Editing a minibinder against SpaI

The target is SpaI from Bacillus subtilis.

Target sequence: GSTMHFTDDNENDTSETMESLIDKGKLDQVVYDDQLYHLKEKVDEDKKGKVIGAIGQTFFVDGDGKRWSEEELKEPYISNNPDEIREKKPLRYGKVYSTNEDSDAKDEIIVEFNREYYRAVLIKNEKE

Starting binder: MKEFDTEIAQIYERIIQLFRRLNERAFDADADDAEDDALFDELERLMKEYNALLRLKRILKRQ

Folding the sequences together gives this model.
Amino acid sequence: GSTMHFTDDNENDTSETMESLIDKGKLDQVVYDDQLYHLKEKVDEDKKGKVIGAIGQTFFVDGDGKRWSEEELKEPYISNNPDEIREKKPLRYGKVYSTNEDSDAKDEIIVEFNREYYRAVLIKNEKE
Amino acid sequence: MKEFDTEIAQIYERIIQLFRRLNERAFDADADDAEDDALFDELERLMKEYNALLRLKRILKRQ
Repeated sequence: GSTMHFTDDNENDTSETMESLIDKGKLDQVVYDDQLYHLKEKVDEDKKGKVIGAIGQTFFVDGDGKRWSEEELKEPYISNNPDEIREKKPLRYGKVYSTNEDSDAKDEIIVEFNREYYRAVLIKNEKE
Repeated sequence: MKEFDTEIAQIYERIIQLFRRLNERAFDADADDAEDDALFDELERLMKEYNALLRLKRILKRQ
């Protein structure tokens, strides 16, 4: 068929979740409104505009970047390295804001991560 | 060290309560940001305490 190389769906939706990104070690990416964003630099609080939504998710992650469930946290034994104990830390993705420069643009947003604010840029679906 | 086991279990239960509360909070414009920050601060504090108790328990068992 002549249409094998295009999709009928022009949306930039992703099948990733926050869990899947963390499990893949992509801690500099977030899912918001079914789209992927790349977290860039930290920004001062005065760069955020209005609240437009939230990710609102918290996770437990160790020093290797592995995510731990509630049940796994009960058994936090690090058996393979007796000289090193990995601390588990909570990670929280919070509110999402527009930028104070353009409250209508959706390709650049501000994401709260661990009480810091990051500029986040939309990742477009790319074909080879 | 039965006291450690009881304390570890109590801290774990508190951690899970805070974790679930934070994950169940949906953002809206009227949500109290200070409360969200306080819940996360407490979760961080409890996680540090939990890690420290587990580390101590592991060290004592290795003797």

All structures and outcomes here come from computational prediction rather than measurement, so real binding may differ.

Round 1 changes the binder's isoleucine 15 to threonine in helix 1 and glutamate 44 to glutamine in helix 2. Ile15 touches the target's Phe60, while Glu44 lies against its Pro90 and forms a salt bridge with its Arg115. In this variant, the predicted interaction is weakened, so the starting design remains the running best. Both nonpolar contacts survive, but the salt bridge goes. Threonine may be a poorer partner for an aromatic ring, though the two edits can't be separated here.

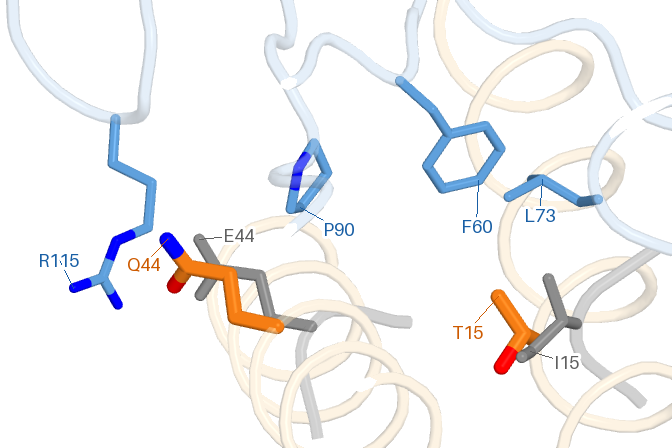
Isoleucine 15 to threonine and glutamate 44 to glutamine, with old side chains gray, new ones orange, and the target's Phe60, Leu73, Pro90 and Arg115 blue. Here and below, any dashes link polar atoms that lie close in one sampled model; some don't hold up in repeat predictions, and the text doesn't count them.

Round 2 changes asparagine 23 to aspartate in helix 1 and arginine 55 to tyrosine in helix 2. Asn23 hydrogen-bonds to the backbone of the target's Thr58, and Arg55 touches its Ile85 and pairs with its Glu87. Predicted affinity rises, and both edits carry forward. Tyr55 keeps only the Ile85 contact. Asp23 adds a second hydrogen bond to Thr58 and meets Gly56 and Gln57, while the binder's Ala26 and Phe27 settle onto the target. A closer fit along this strand plausibly outweighs several lost salt bridges.

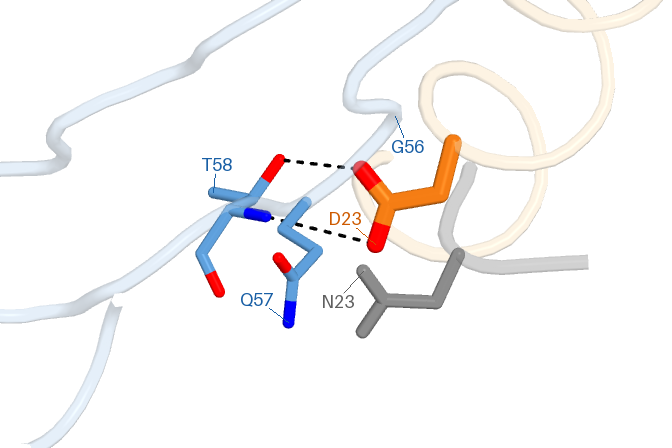
Asparagine 23 to aspartate, with the target's Gly56, Gln57 and Thr58.

Round 3 changes leucine 22 to tryptophan in helix 1 and alanine 29 to methionine in the binder's loop. The old residues touch the target's Arg92 and Val51, respectively. Scoring suggests much poorer binding, and neither edit stays. Both contacts persist, and Met29 also reaches the target's Ile52, so the contacts don't explain the drop.

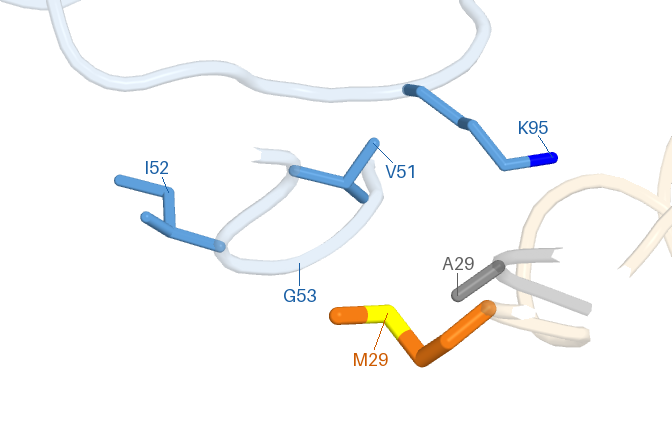
Alanine 29 to methionine, with the target's Val51, Ile52, Gly53 and Lys95.

Round 4 changes phenylalanine 27 to aspartate in helix 1 and aspartate 33 to asparagine in helix 2. Phe27 covers the target's Ala54, Ile55 and Gly56, while Asp33 pairs with its Lys48 and sits near its like-charged Glu45. Predicted association is strongly disfavored relative to the running best, and the pair is dropped. Asn33 hydrogen-bonds to the target's Lys95 and Tyr97, but Asp27 finds no lasting partner and the binder's Asp23 loses much of its grip. Uncovering a nonpolar patch is a likely contributor.

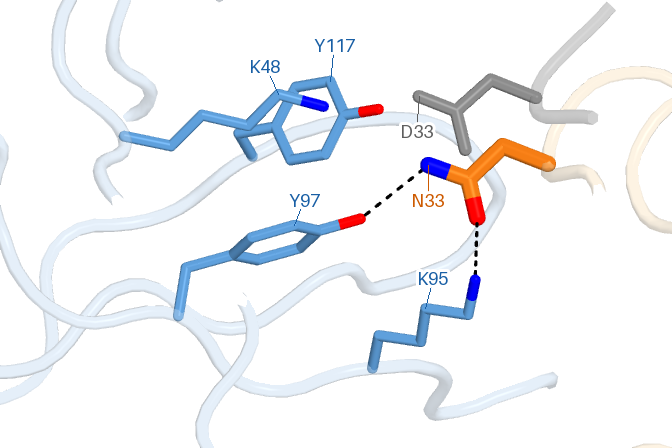
Aspartate 33 to asparagine, with the target's Lys48, Lys95, Tyr97 and Tyr117.

Round 5 changes phenylalanine 27 to glutamate and alanine 29 to asparagine, replacing the residues that meet the target's Ala54 to Gly56 stretch and Val51. The modeled complex suggests much looser binding, so neither is kept. Asn29 stays on Val51 and gains a backbone hydrogen bond with the target's Lys95, but Glu27 makes no consistent contact. Both pairs with an acid at position 27 fare badly, which suggests that the patch prefers a hydrophobic ring.

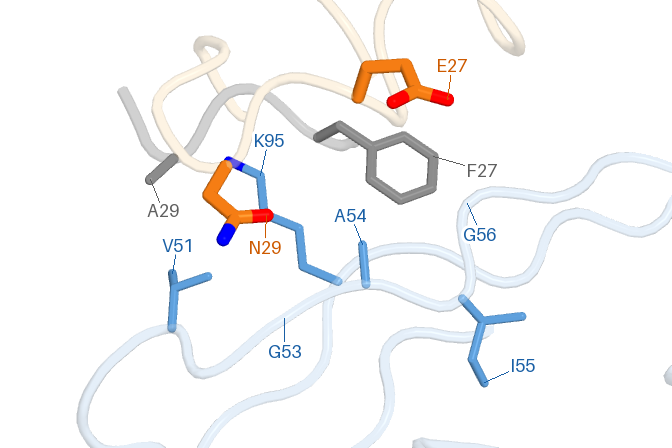
Phenylalanine 27 to glutamate and alanine 29 to asparagine, with the target's Val51, Ala54, Ile55, Gly56 and Lys95.

Round 6 changes alanine 26 to aspartate in helix 1, where the methyl group rests on the target's Gly94. Computed binding is much weaker, and alanine stays. Asp26 gains a salt bridge with the target's Arg92 but also approaches its Glu112, and the binder's Phe27 loses touch with the target's Ile55. The spot is probably too tight for a larger, polar group, with charge repulsion adding to the cost.

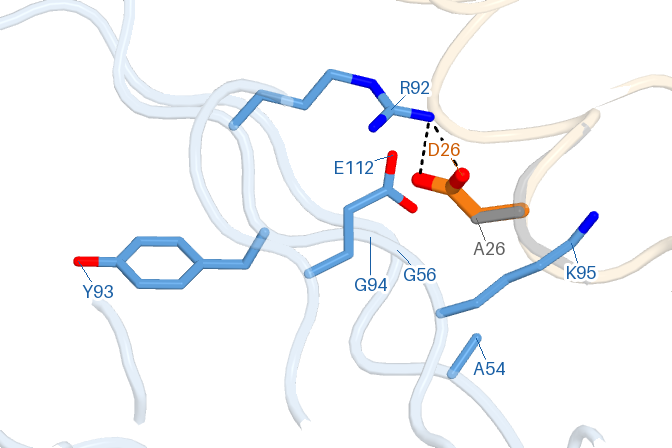
Alanine 26 to aspartate, with the target's Gly56, Arg92, Gly94 and Glu112.

Round 7 changes phenylalanine 40 to glycine in helix 2, removing a ring that touches the target's Pro90, Arg92, Asn114 and Arg115. The predicted interaction is roughly preserved, and the running best stands. The binder shifts: Gly40 makes a backbone hydrogen bond with Arg115, and the binder's Phe19 moves onto Pro90 and Arg92. One ring seems to stand in for the other.

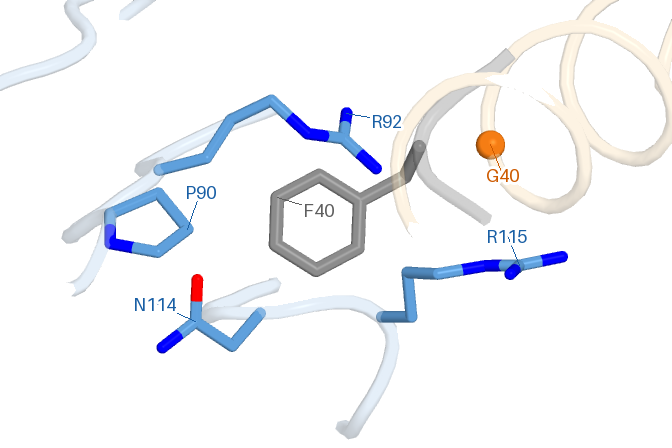
Phenylalanine 40 to glycine, with the target's Pro90, Arg92, Asn114 and Arg115.

Round 8 changes aspartate 23 to glutamate and, in helix 2, methionine 47 to tryptophan. Asp23 holds the target's Thr58 through hydrogen bonds, and Met47 touches its Phe60 and Lys88. Predicted affinity falls sharply, and both edits are discarded. Trp47 additionally reaches the target's Leu73 and Pro90, but Glu23 loses the Thr58 bonds, and the binder's Ile15 leaves Phe60. The longer acid may overshoot its partner, or the bulky ring may push helix 1 away.

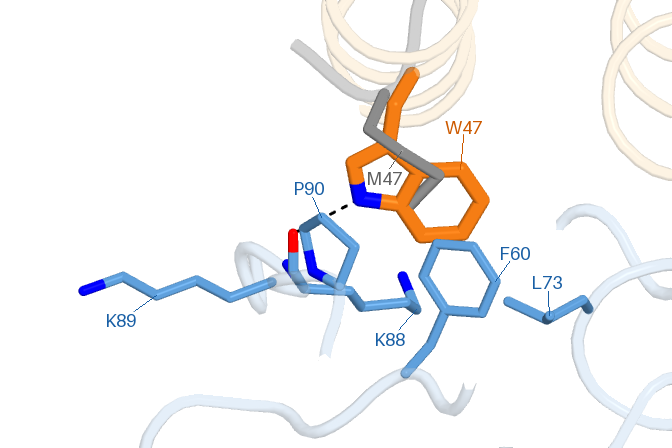
Methionine 47 to tryptophan, with the target's Phe60, Leu73, Lys88 and Pro90.

Round 9 changes phenylalanine 40 to threonine, again replacing the ring amid the target's Pro90, Arg92, Asn114 and Arg115. Scoring suggests poorer binding, so phenylalanine stays. Thr40 hydrogen-bonds to Arg92 and touches Arg115, but leaves Pro90 and Asn114. It probably gives up the ring's coverage without the compensating shift seen with glycine.

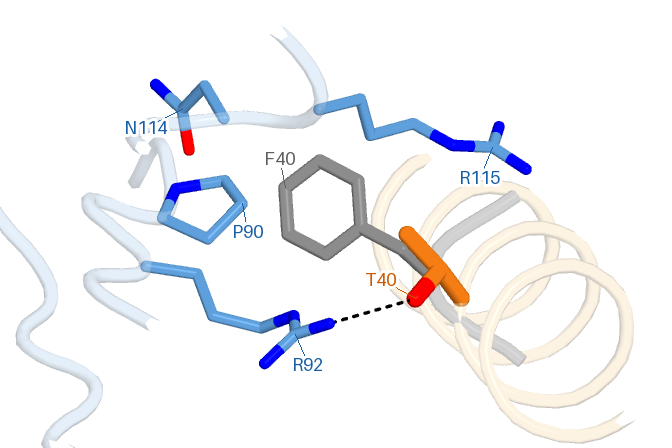
Phenylalanine 40 to threonine, with the target's Pro90, Arg92, Asn114 and Arg115.

Round 10 changes alanine 26 to glutamine and, in helix 2, leucine 43 to methionine. The old residues rest on the target's Gly94 and Pro90, respectively. Predicted association is strongly disfavored, and neither edit is kept. The model can't place this binder reliably, so its contacts can't be interpreted. Crowding at position 26 would fit the aspartate result, but Met43 could also contribute.

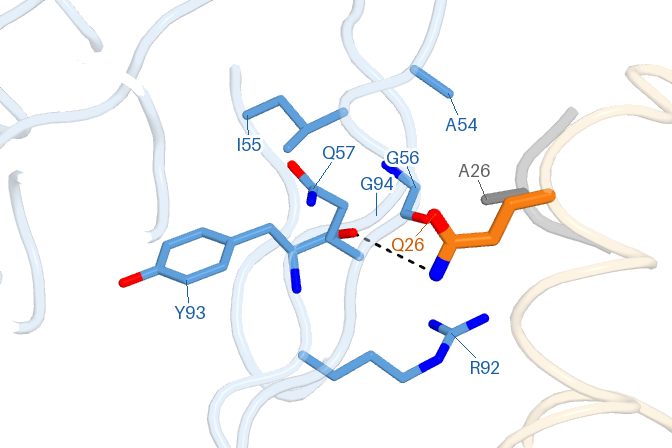
Alanine 26 to glutamine, with the target's Gly56, Arg92, Tyr93 and Gly94.

Round 11 changes glutamate 44 to leucine, replacing a side chain that touches the target's Pro90 and pairs with its Arg115. The modeled complex suggests essentially unchanged binding, and glutamate stays. Leu44 keeps only the Pro90 contact. The salt bridge thus looks dispensable when a hydrophobic group covers the proline, so its loss alone may not explain round 1.

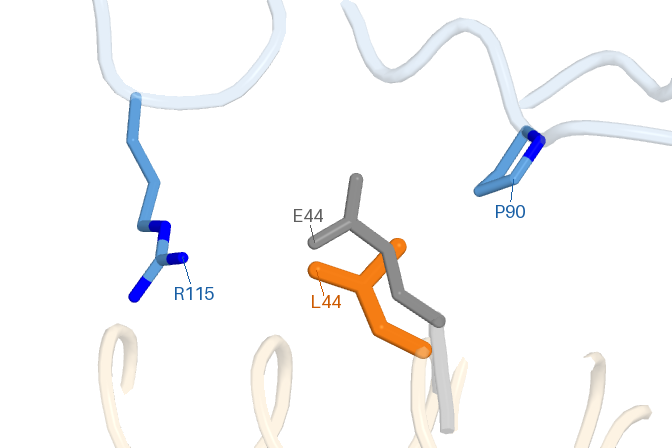
Glutamate 44 to leucine, with the target's Pro90 and Arg115.

Round 12 changes aspartate 41 to glutamate and asparagine 51 to aspartate, both in helix 2. Asp41 pairs with the target's Arg115, while Asn51 touches its Glu87 and hydrogen-bonds to its Lys88 backbone. Computed binding is tighter, and both edits join the running best. The old contacts remain, while Glu41 now also lies along Arg115 and Asp51 adds a salt bridge with Lys88. Either acid could help by better matching these basic loop residues.

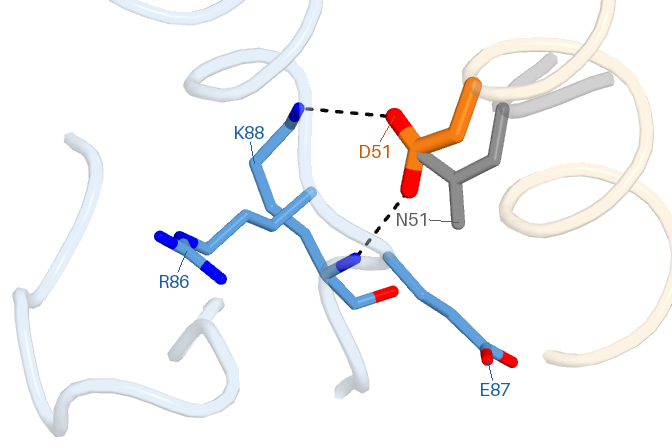
Asparagine 51 to aspartate, with the target's Arg86, Glu87 and Lys88.

Round 13 changes leucine 22 to phenylalanine and glutamate 44 to aspartate. Leu22 touches the target's Arg92, and Glu44 spans its Pro90 and Arg115. The predicted interaction is greatly weakened, and the pair is dropped. Phe22 still meets Arg92, but the shorter Asp44 only grazes Pro90 and loses the salt bridge. The binder's Asp23 also loses much of its hold, so a ring next door may disturb it, although neither aromatic at position 22 is tested alone.

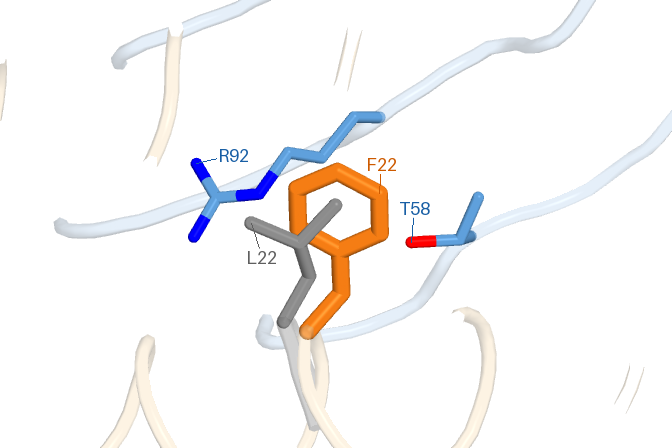
Leucine 22 to phenylalanine, with the target's Thr58 and Arg92.

Round 14 changes aspartate 51 back to asparagine and, in helix 2, leucine 54 to alanine. Asp51 touches the target's Glu87 and bonds to its Lys88, and Leu54 rests on its Pro76. Predicted affinity falls, so the running best stands. The binder shifts, with Asn51 keeping only Glu87 and Ala54 just brushing the target's Ile85. Losing either the charge pair or the hydrophobic bulk could unseat this part of the helix.

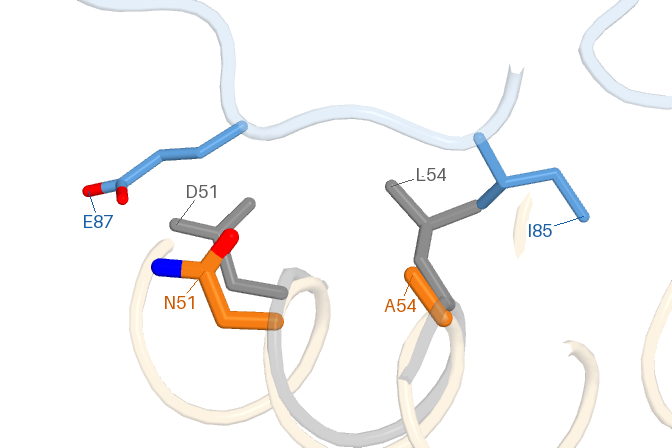
Aspartate 51 to asparagine and leucine 54 to alanine, with the old binder laid onto the new pose beside the target's Ile85 and Glu87.

Round 15 changes aspartate 37 to asparagine in helix 2. Asp37 touches the target's Arg115 but sits close to its negatively charged Glu112. Scoring suggests better binding, and the edit carries forward. Asn37 keeps the Arg115 contact, and the far end of the helix gains contacts with the target's Ser79, Pro82 and Ile85. An amide of nearly the same shape probably helps by removing the repulsion.

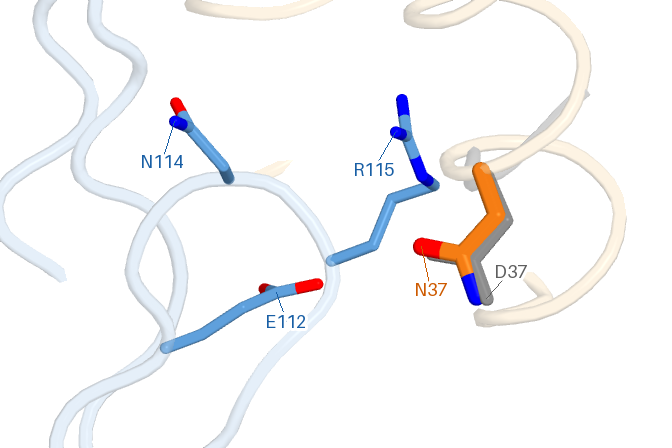
Aspartate 37 to asparagine, with the target's Glu112, Asn114 and Arg115.

Round 16 changes alanine 29 to aspartate and, late in helix 2, arginine 58 to tyrosine. Ala29 touches the target's Val51. Arg58 pairs with its Glu75, hydrogen-bonds to its Ile78 and Ser79 backbone, and touches its Asn80, Pro82 and Ile85. Predicted association is on par with the running best, and neither edit is adopted. Asp29 stays on Val51, and Tyr58 lies against the target's Pro76 and Ile78. Nonpolar packing may make up for the lost polar network.

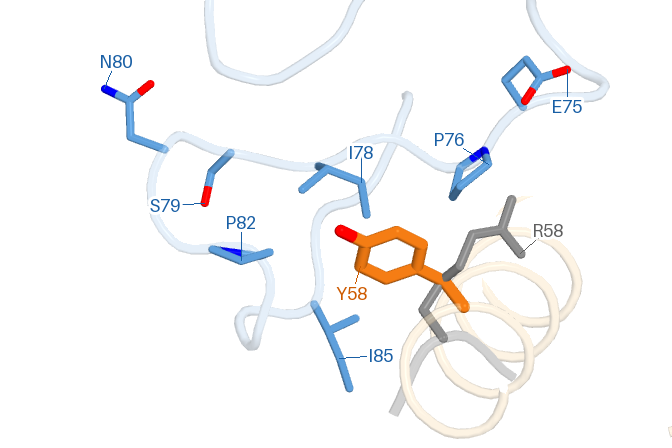
Arginine 58 to tyrosine, with the target's Glu75, Pro76, Ile78, Ser79 and Pro82.

Round 17 changes phenylalanine 19 to alanine and arginine 21 to glutamate, both in helix 1. Phe19 touches the target's Thr58 and Phe60, while Arg21 has no regular partner there. The modeled complex suggests little change in binding, so the running best stands. Ala19 keeps only Thr58, and Glu21 also stays clear of the target. The contacts don't explain why losing the ring costs so little.

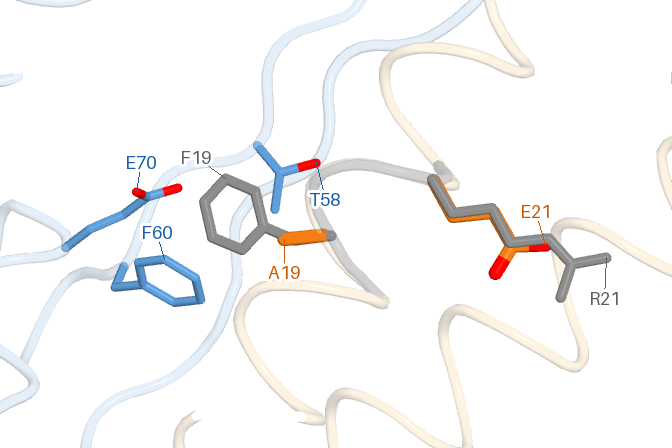
Phenylalanine 19 to alanine and arginine 21 to glutamate, with the target's Thr58, Phe60 and Glu70.

Round 18 changes aspartate 23 to serine, replacing the residue that meets the target's Gly56 and Gln57 and bonds to both the backbone and side chain of its Thr58. Computed binding is much weaker, and aspartate stays. Ser23 keeps one hydrogen bond to Thr58 but loses the backbone bond and both neighboring contacts. With no other edit involved, this suggests that aspartate's reach and paired oxygens matter here.

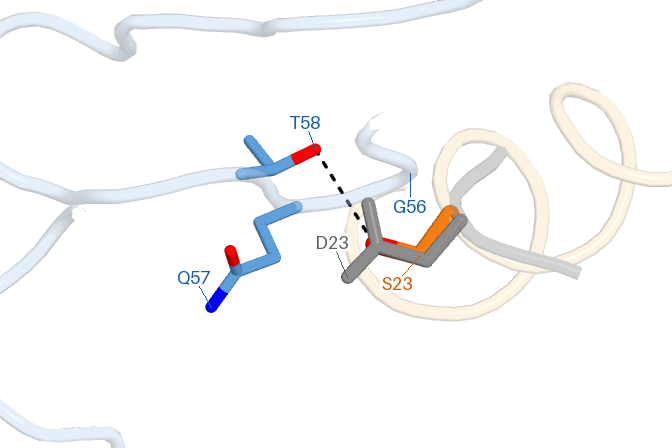
Aspartate 23 to serine, with the target's Gly56, Gln57 and Thr58.

Round 19 changes aspartate 28 to glutamate in the binder's loop and phenylalanine 40 to leucine. Asp28 makes a backbone hydrogen bond with the target's Lys95, and Phe40 touches its Pro90, Arg92, Asn114 and Arg115. The predicted interaction is greatly weakened, and both edits are dropped. Glu28 keeps its bond, while Leu40 loses Arg92 and the binder's Asp36 loses its salt bridge to Lys95. Like threonine, leucine may fill the site incompletely without prompting a shift, though Glu28 could share the blame.

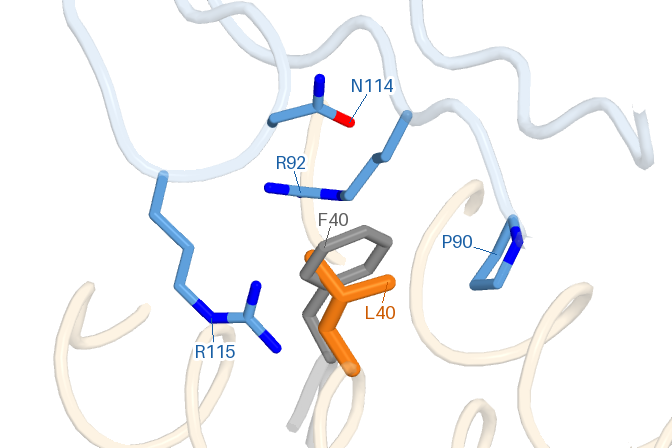
Phenylalanine 40 to leucine, with the target's Pro90, Arg92, Asn114 and Arg115.

The best design overall comes from round 15 and is predicted to bind far better than the start. It carries asparagine 23 to aspartate, aspartate 37 to asparagine, aspartate 41 to glutamate, asparagine 51 to aspartate and arginine 55 to tyrosine.

Final binder: MKEFDTEIAQIYERIIQLFRRLDERAFDADADDAEDNALFEELERLMKEYDALLYLKRILKRQ

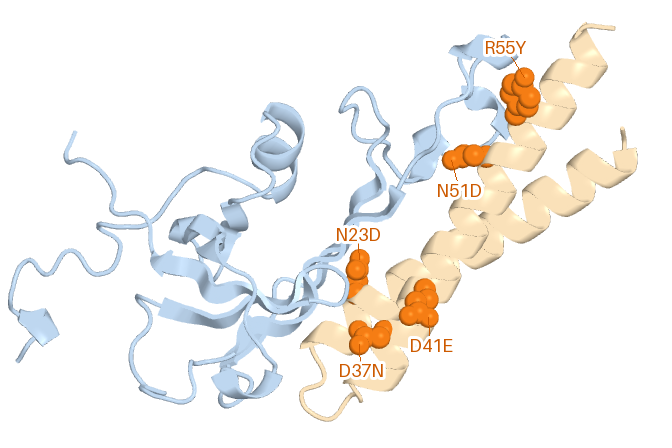
The final complex, with the target pale blue, the binder pale orange and side chains that differ from the start as orange spheres.

On helix 1, the predictions favor a close fit to the target's strands: aspartate at binder position 23 for Thr58, a small residue at 26 over Gly94 and, judging from paired edits, a hydrophobic ring at 27 over Ala54 to Gly56. On helix 2, they favor neutral asparagine at 37 near the target's Glu112 and, as a pair, acids at 41 and 51 for its Arg115 and Lys88. Phenylalanine suits binder position 40, though glycine is tolerated in a shifted pose. Position 44 accepts glutamate or leucine against the target's Pro90, and positions 19, 29 and 58 also appear to have some latitude.

The predictions argue against changing the length of the binder's Asp23, enlarging Ala26 or putting mid-sized replacements at 40, and less certainly against aromatics at 22 or acids at 27. Extra contacts count for little in these models when they come with a disturbed fit around the target's Gly56 to Thr58.